The target is a pentapeptide repeat-containing protein, or possibly one domain of it, and the binder is a 118-residue nanobody.

Target sequence: MSYADLSNANLSNADLWNANLKNINLSYANLSHAELGGAILSHADLNNTNLSNAELSWVSCWQDVRGLTIVTVQVDTRRSNNQISYVKEFDIWTTGCFQGTLEELRTSIEKTHKHNEKIRNRYYRVIDFILNEVAE

Starting nanobody: QVKLEESGGGLVQAGGSLRLSCAASGRNFSRLPFGWFRQTPGKERELVAAIDSFGDDIHYADSVKGRFTISRDNAKSTVYLQMNSLKPEDTAVYYCAATESGKFRIYWGPGTQVTVSS

Predicted starting complex, target first:
Amino acid sequence: MSYADLSNANLSNADLWNANLKNINLSYANLSHAELGGAILSHADLNNTNLSNAELSWVSCWQDVRGLTIVTVQVDTRRSNNQISYVKEFDIWTTGCFQGTLEELRTSIEKTHKHNEKIRNRYYRVIDFILNEVAE
Amino acid sequence: QVKLEESGGGLVQAGGSLRLSCAASGRNFSRLPFGWFRQTPGKERELVAAIDSFGDDIHYADSVKGRFTISRDNAKSTVYLQMNSLKPEDTAVYYCAATESGKFRIYWGPGTQVTVSS
Repeated sequence: MSYADLSNANLSNADLWNANLKNINLSYANLSHAELGGAILSHADLNNTNLSNAELSWVSCWQDVRGLTIVTVQVDTRRSNNQISYVKEFDIWTTGCFQGTLEELRTSIEKTHKHNEKIRNRYYRVIDFILNEVAE
Repeated sequence: QVKLEESGGGLVQAGGSLRLSCAASGRNFSRLPFGWFRQTPGKERELVAAIDSFGDDIHYADSVKGRFTISRDNAKSTVYLQMNSLKPEDTAVYYCAATESGKFRIYWGPGTQVTVSS
């Protein structure tokens, strides 16, 4: 399924459990009530895609998904690619392997960087920047 | 909230079997859906099997249907993945995972290596 063009497709109620949808074009598709549990959506195009009542449990790869409001900021922690991302439409925060709410993200930062206040404060400033960018 | 720890990984010959266990600690085990993911280097984590909180709704990836069985024992706060008829392409790090219904939070275990020799 990777790289397929399913733009404008009617996939309402489709069973796409654990489907590999990486790089797929789903722009303007109807995925209402679709079963997308565990699907791989990285780099997919969801512009104007209807996801009303779709089941998205277990989806964990949101980076570079088009058609969603995603703000991604690299945190300088002496490691490359250490990023915080926020997916506005689903209120999902990610960094590294973490995925969850803002409160859970704050807890994860405190735990992971228990002994490095400077790095924790960099994460908190990045979170504040992201919140201001989405201003909702 | 929930802490997960996998065990039972290791080296096995093709055609063999392994049983992975995931011990969960936390007060909400019986309310959480669980899953097993696997990951090979350079690829994204792939959901292999999922089981709902009651054990009634079970899903498998097509690549493992008929060979793998997920189960849960709520009394022991443990989730299992029985892996039969193992193939070299099943070689991966296997992760136990939990989520909460209606939420996107995923709790991950540290992973356990499974290596299937040809």

The site includes target loops bearing Trp17, Trp58 and Phe90, strand residues Ile92 and Phe98 to Gly100, and the helical residues Trp62 and Glu104. Numbering runs sequentially along each chain rather than by an antibody scheme. All structures and binding effects here are computed, and none has been measured. The starting nanobody is the first parent sequence.

## Mutant 1: Pro33Lys, Thr99Gln

Binder Pro33, in CDR1, grazes target Trp58, while Thr99, in CDR3, rests against it. Changing them to Lys and Gln gives a predicted gain, and this becomes the parent sequence. Both new side chains contact Trp58; Lys33 also hydrogen-bonds to target Ser57, and Gln99 to the Trp58 backbone. Longer polar side chains probably reach these partners more easily, though the credit cannot be divided.

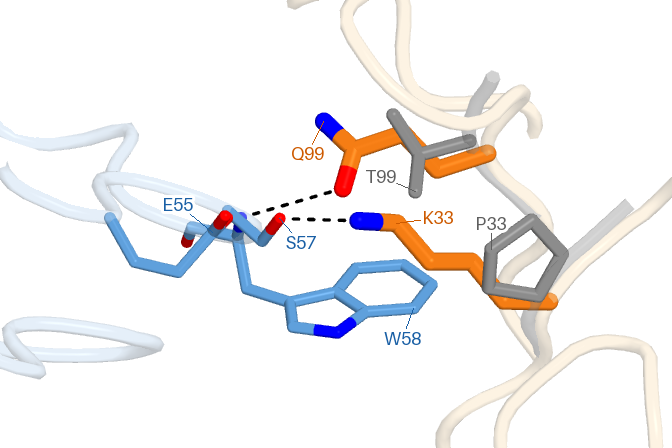
Pro33Lys and Thr99Gln near target Glu55, Ser57 and Trp58, with old side chains gray, new ones orange and target residues blue. Here and below, any dashes link polar atoms that lie close in one sampled model; the text goes by what most predictions agree on, which may be fewer bonds.

## Mutant 2: Ala97Glu, Phe104Gly

In CDR3, Ala97 brushes target Trp58, and Phe104 nestles among target Leu56, Trp62, Phe90 and Ile92, its backbone hydrogen-bonded to target Gln99. Predicted affinity falls sharply, and the parent stays. No reliable complex emerges. Emptying a hydrophobic pocket and putting a carboxylate beside Trp58 could each be costly.

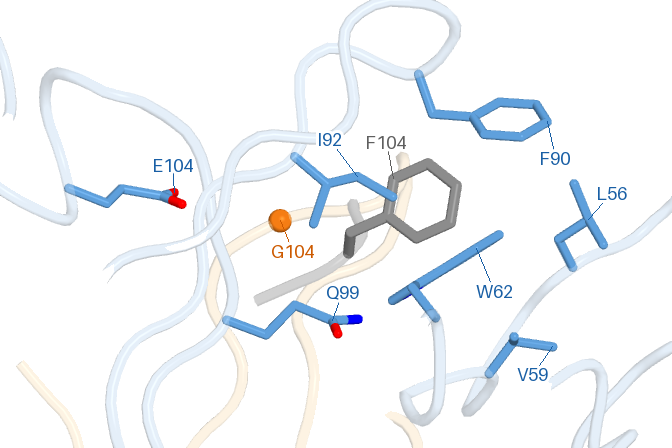
Phe104Gly laid onto the parent's pose, with target Leu56, Trp62, Phe90 and Ile92.

## Mutant 3: Phe104Leu

Here leucine alone replaces the ring in that pocket. The mutant is predicted to bind worse and is dropped. Leu104 keeps the backbone hydrogen bond and the other pocket contacts but misses target Trp62. A new salt bridge from binder Arg105 to target Glu104 does not compensate, suggesting that the pocket favors a larger, aromatic occupant.

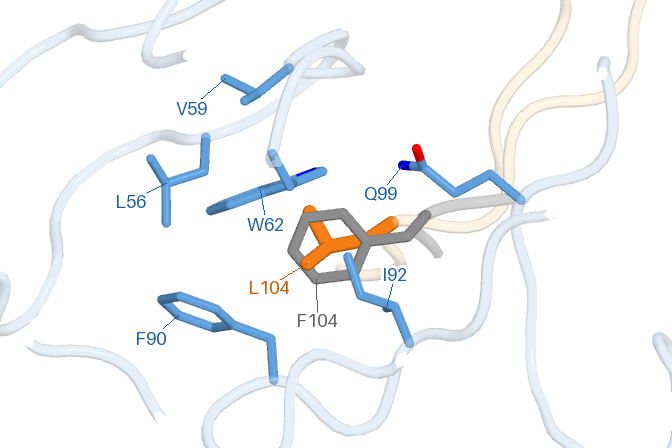
Phe104Leu among target Leu56, Trp62, Phe90 and Ile92.

## Mutant 4: Ile58Thr, Phe104Val, Arg105Pro

Binder Ile58, in CDR2, has no persistent partner, Phe104 fills the pocket, and Arg105 lies along target Phe98, Gly100 and Glu104. The result is a predicted loss, so the parent stands. Thr58 likewise stays clear of the target. Val104 reaches Trp62, Phe90 and Ile92 but not Leu56, and Pro105 touches Ile92 and Gly100, giving up Phe98 and Glu104. Binder Trp108 also leaves target Cys97.

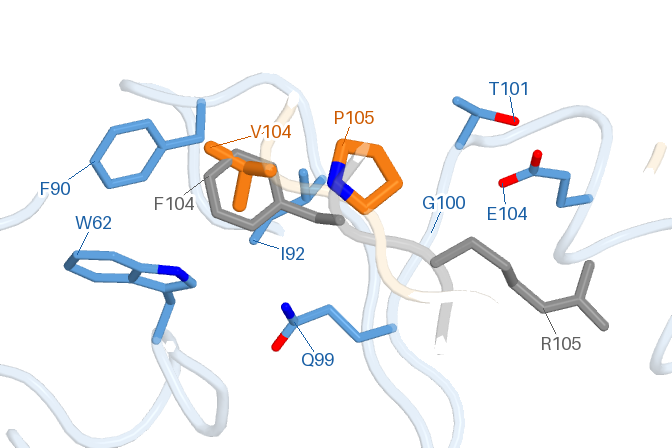
Phe104Val and Arg105Pro of the triple mutant, near target Trp62, Phe90, Ile92, Gly100 and Glu104.

## Mutant 5: Phe104Val, Arg105Pro

The same pocket ring and neighboring arginine are replaced, now with binder Ile58 intact. Predicted affinity is again lower than that of the parent, which is kept. Val104 and Pro105 make the same contacts as before, and binder Tyr107 hydrogen-bonds to target Glu104. The CDR3 pair thus suffices for a loss, perhaps because valine underfills the pocket or proline lacks arginine's reach and charge.

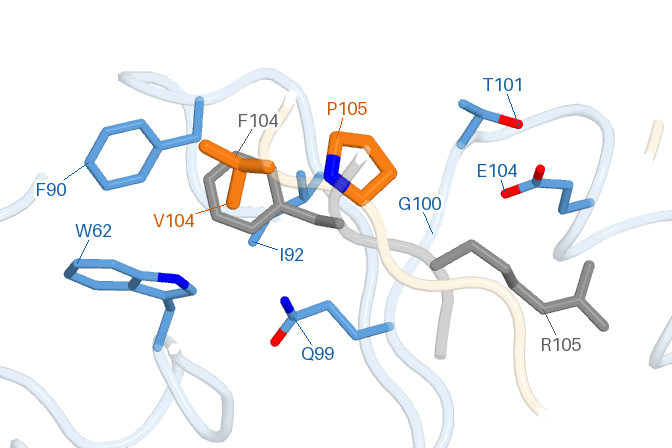
Phe104Val and Arg105Pro of the double mutant, near target Trp62, Phe90, Ile92, Gly100 and Glu104.

## Mutant 6: Phe34Tyr, Gln99Leu, Ile106Val

All three binder residues meet target Trp58: Phe34 marginally, Gln99 with its hydrogen bond, and Ile106 through nonpolar contact. Ile106 also pairs backbone to backbone with target Gln99. A large predicted loss leaves the parent in place. The pose is uncertain, but leucine cannot make glutamine's hydrogen bond and valine offers less surface, so either may contribute, as may the added hydroxyl.

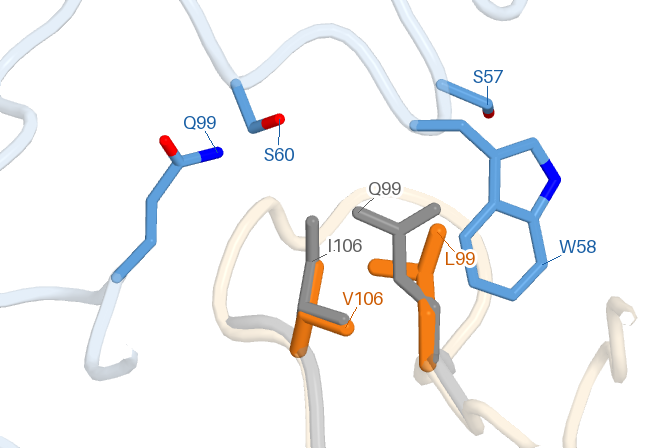
Ile106Val and Gln99Leu laid onto the parent's pose, with target Ser57, Trp58, Ser60 and Gln99.

## Mutant 7: Phe104Lys

Lysine now replaces the phenylalanine held by target Leu56, Trp62, Phe90 and Ile92. This mutant is predicted to bind far worse and is discarded. No dependable binding mode is found, most likely because a charged amine is expensive to bury among hydrophobic residues.

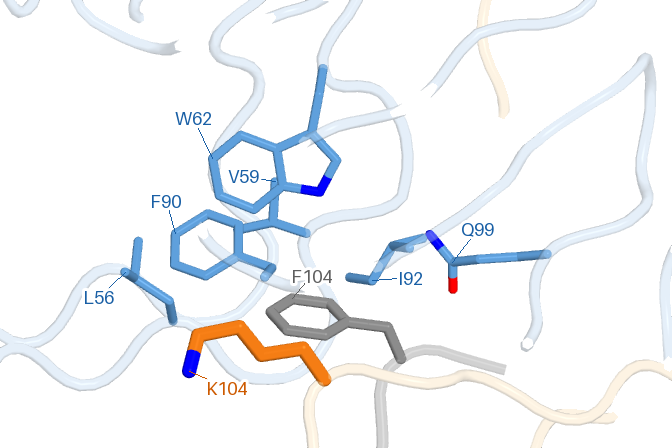
Phe104Lys with target Leu56, Trp62, Phe90 and Ile92.

## Mutant 8: Phe34Met, Ala97Thr, Tyr107Phe

Binder Phe34 and Ala97 only skim target Trp58, and Tyr107 has no lasting contact. Predicted affinity increases, making this the new parent sequence. Thr97 hydrogen-bonds to Trp58, while Met34 remains marginal and Phe107 uninvolved. Binder Ala50 now meets Trp58, Gln99 shifts its packing to target Ser57, and Phe104 and Arg105 let go of target Leu56 and Gly100, respectively. The threonine is a plausible contributor, but it is not tested alone.

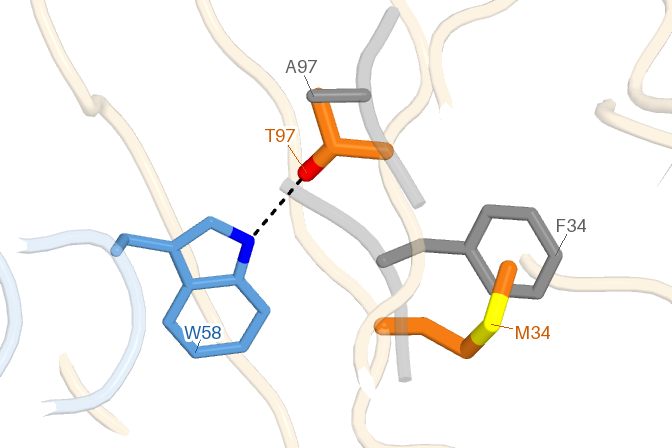
Ala97Thr and Phe34Met beside target Trp58.

## Mutant 9: Gly35Leu, His59Tyr

Binder Gly35 sits at the edge of target Trp58, and His59, in CDR2, leans on target Trp17. Predicted affinity drops steeply, so neither substitution is kept. The complex cannot be placed with confidence. Both side chains grow, and crowding beside either tryptophan is conceivable.

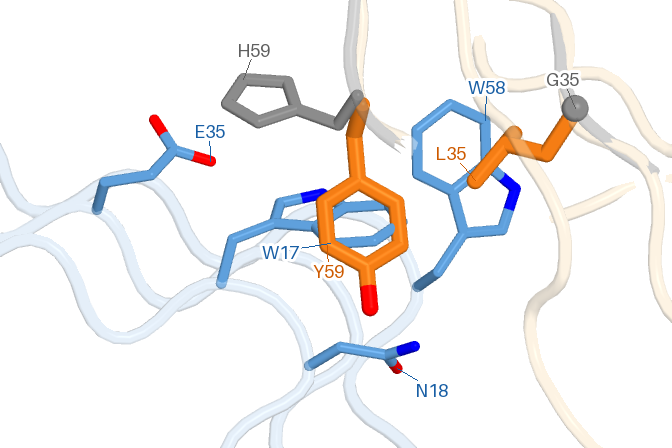
His59Tyr and Gly35Leu laid onto the parent's pose, with target Trp17, Asn18, Glu35 and Trp58.

## Mutant 10: Met34Ser, Gly35Ala, His59Tyr

Met34 and Gly35 both lie at the fringe of target Trp58, and His59 against Trp17. Predicted binding is essentially unchanged, and the parent is retained. Ser34 stays marginal, Ala35 contacts Trp58, and Tyr59 keeps Trp17 while hydrogen-bonding to target Asn18. Binder Leu47, however, loses Trp58. Since tyrosine can be accommodated, Leu35 looks the likelier cause of the previous loss.

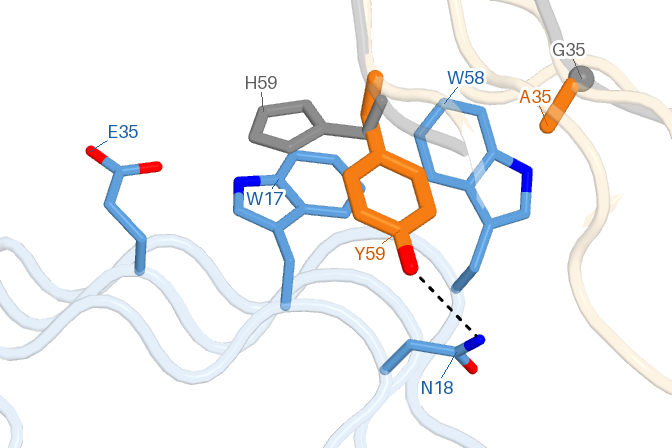
His59Tyr and Gly35Ala with target Trp17, Asn18, Glu35 and Trp58.

## Mutant 11: Lys33Arg, His59Tyr, Phe104Thr

In the current parent, Lys33 forms a salt bridge with target Glu55 and contacts Ser57 and Trp58. His59 meets target Trp17, and Phe104 meets Trp62, Phe90 and Ile92. The combination brings a large predicted loss and is set aside. With no trustworthy pose, suspicion falls mainly on small, polar Thr104, given that pocket's sensitivity.

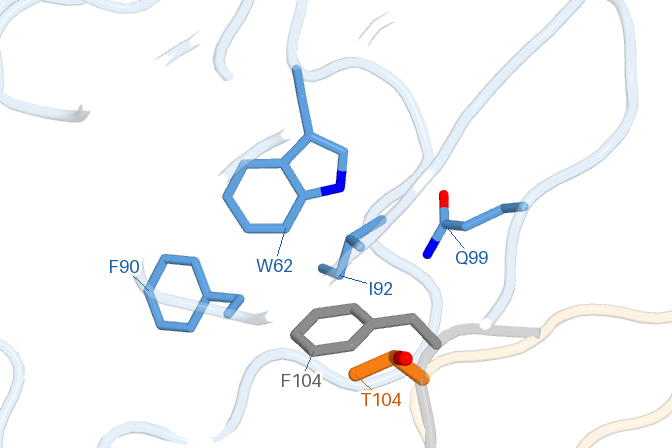
Phe104Thr with target Trp62, Phe90, Ile92 and Gln99.

## Mutant 12: Lys33Asn, Gly35Glu, Arg105Tyr

These substitutions replace the lysine paired with target Glu55, the glycine bordering Trp58, and the arginine lying along Phe98 and Glu104. Predicted affinity is far lower, and the parent continues. The model settles on no clear arrangement. Glutamate may be too bulky at binder position 35, though the other changes, each removing a positive charge, cannot be excluded.

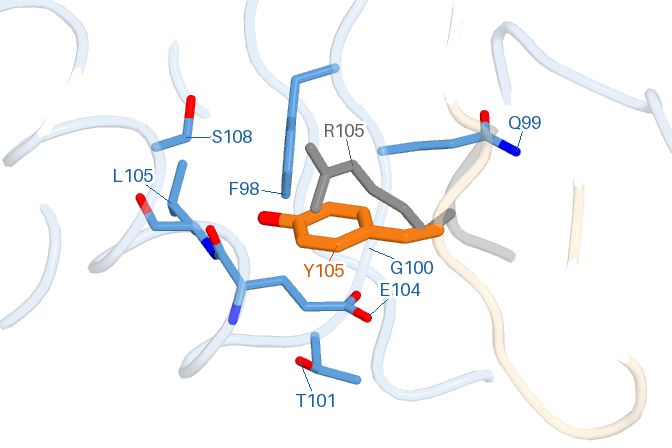
Arg105Tyr laid onto the parent's pose, with target Phe98, Gly100 and Glu104.

## Mutant 13: Ala50Phe, Gln99Thr, Phe104Lys

Binder Ala50, in CDR2, touches target Trp58, Gln99 contacts Ser57 and bonds to the Trp58 backbone, and Phe104 occupies its pocket. The mutant is predicted to bind much worse and is not carried forward. Its pose is unresolved. Lys104 was severely damaging alone and could account for this, so little is learned about the other two.

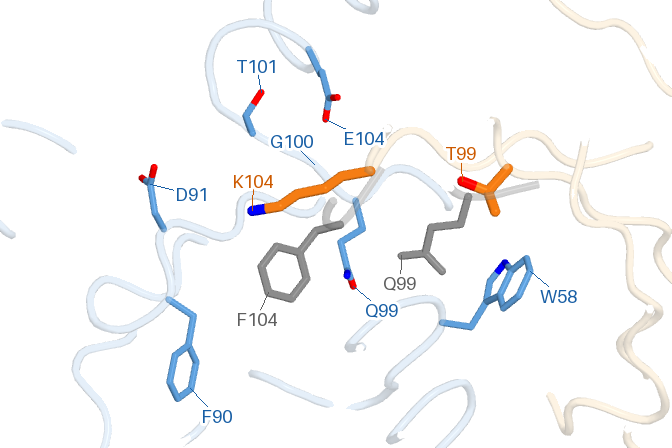
Phe104Lys and Gln99Thr with target Trp58, Phe90, Asp91 and Gln99.

## Mutant 14: Lys33Asp

This reverses the charge of the binder residue that salt-bridges to target Glu55, hydrogen-bonds to Ser57 and lies against Trp58. The outcome is a predicted gain, and the mutant becomes the parent sequence. Asp33 retains only a glancing contact with Trp58. Elsewhere, framework Glu44 gains a salt bridge to target Lys22 and a hydrogen bond to Ser42. Binder Gln99 moves from Ser57 back against Trp58, and Thr97 loses its hydrogen bond. The local contacts do not explain the gain; a small resettling of the whole nanobody might.

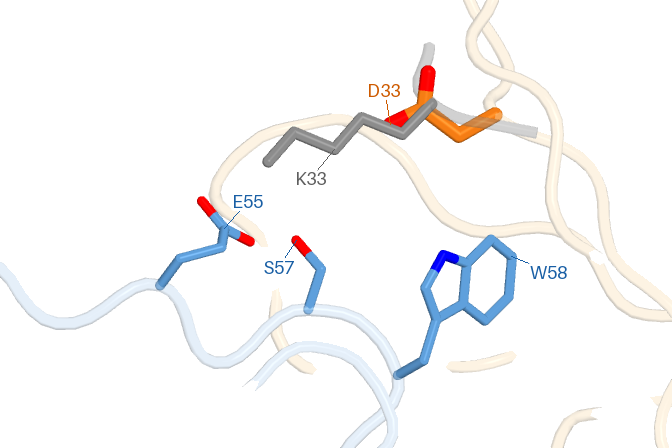
Lys33Asp near target Glu55, Ser57 and Trp58.

## Mutant 15: Ala98Ser

Binder Ala98, in CDR3, makes only slight contact with target Trp58. Predicted affinity decreases greatly with serine, so alanine stays. Ser98 is just as peripheral, but neighboring Thr97 loses contact with Trp58. The hydroxyl may disturb the base of CDR3, although so small a contact change hardly explains the size of the loss.

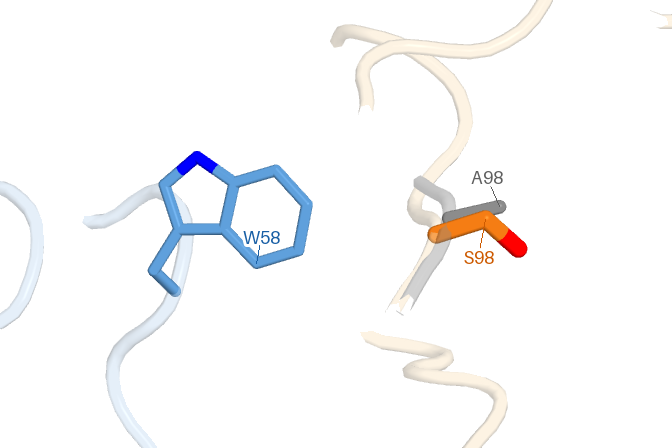
Ala98Ser beside target Trp58.

## The resulting design

The best design is mutant 14, which has a confidently modelled interface and is predicted to bind far better than the start. It carries Pro33Asp, Phe34Met, Ala97Thr, Thr99Gln and Tyr107Phe.

Final sequence: QVKLEESGGGLVQAGGSLRLSCAASGRNFSRLDMGWFRQTPGKERELVAAIDSFGDDIHYADSVKGRFTISRDNAKSTVYLQMNSLKPEDTAVYYCTAQESGKFRIFWGPGTQVTVSS

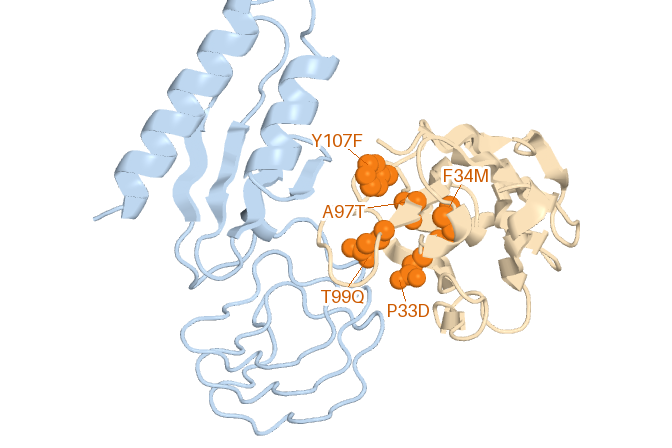
The whole final complex, with the target pale blue, the binder pale orange and side chains that differ from the start as orange spheres.

The predictions favor a binder that surrounds target Trp58, using hydrophobic Phe37, Leu47, Ala50 and Ile106, compact Thr97, and Gln99 to hydrogen-bond to its backbone. They also favor phenylalanine at binder position 104, against target Trp62, Phe90 and Ile92, since every mutant replacing it fares worse. Around these anchors, the best model has Arg105 along target Phe98 and Glu104, Glu44 paired with target Lys22, and His59 on target Trp17, where tyrosine also seems acceptable.

At binder position 33, aspartate is preferred to lysine despite the lost salt bridge. The predictions argue against lysine or smaller side chains at 104, serine at 98 and, less certainly, anything larger than alanine at 35.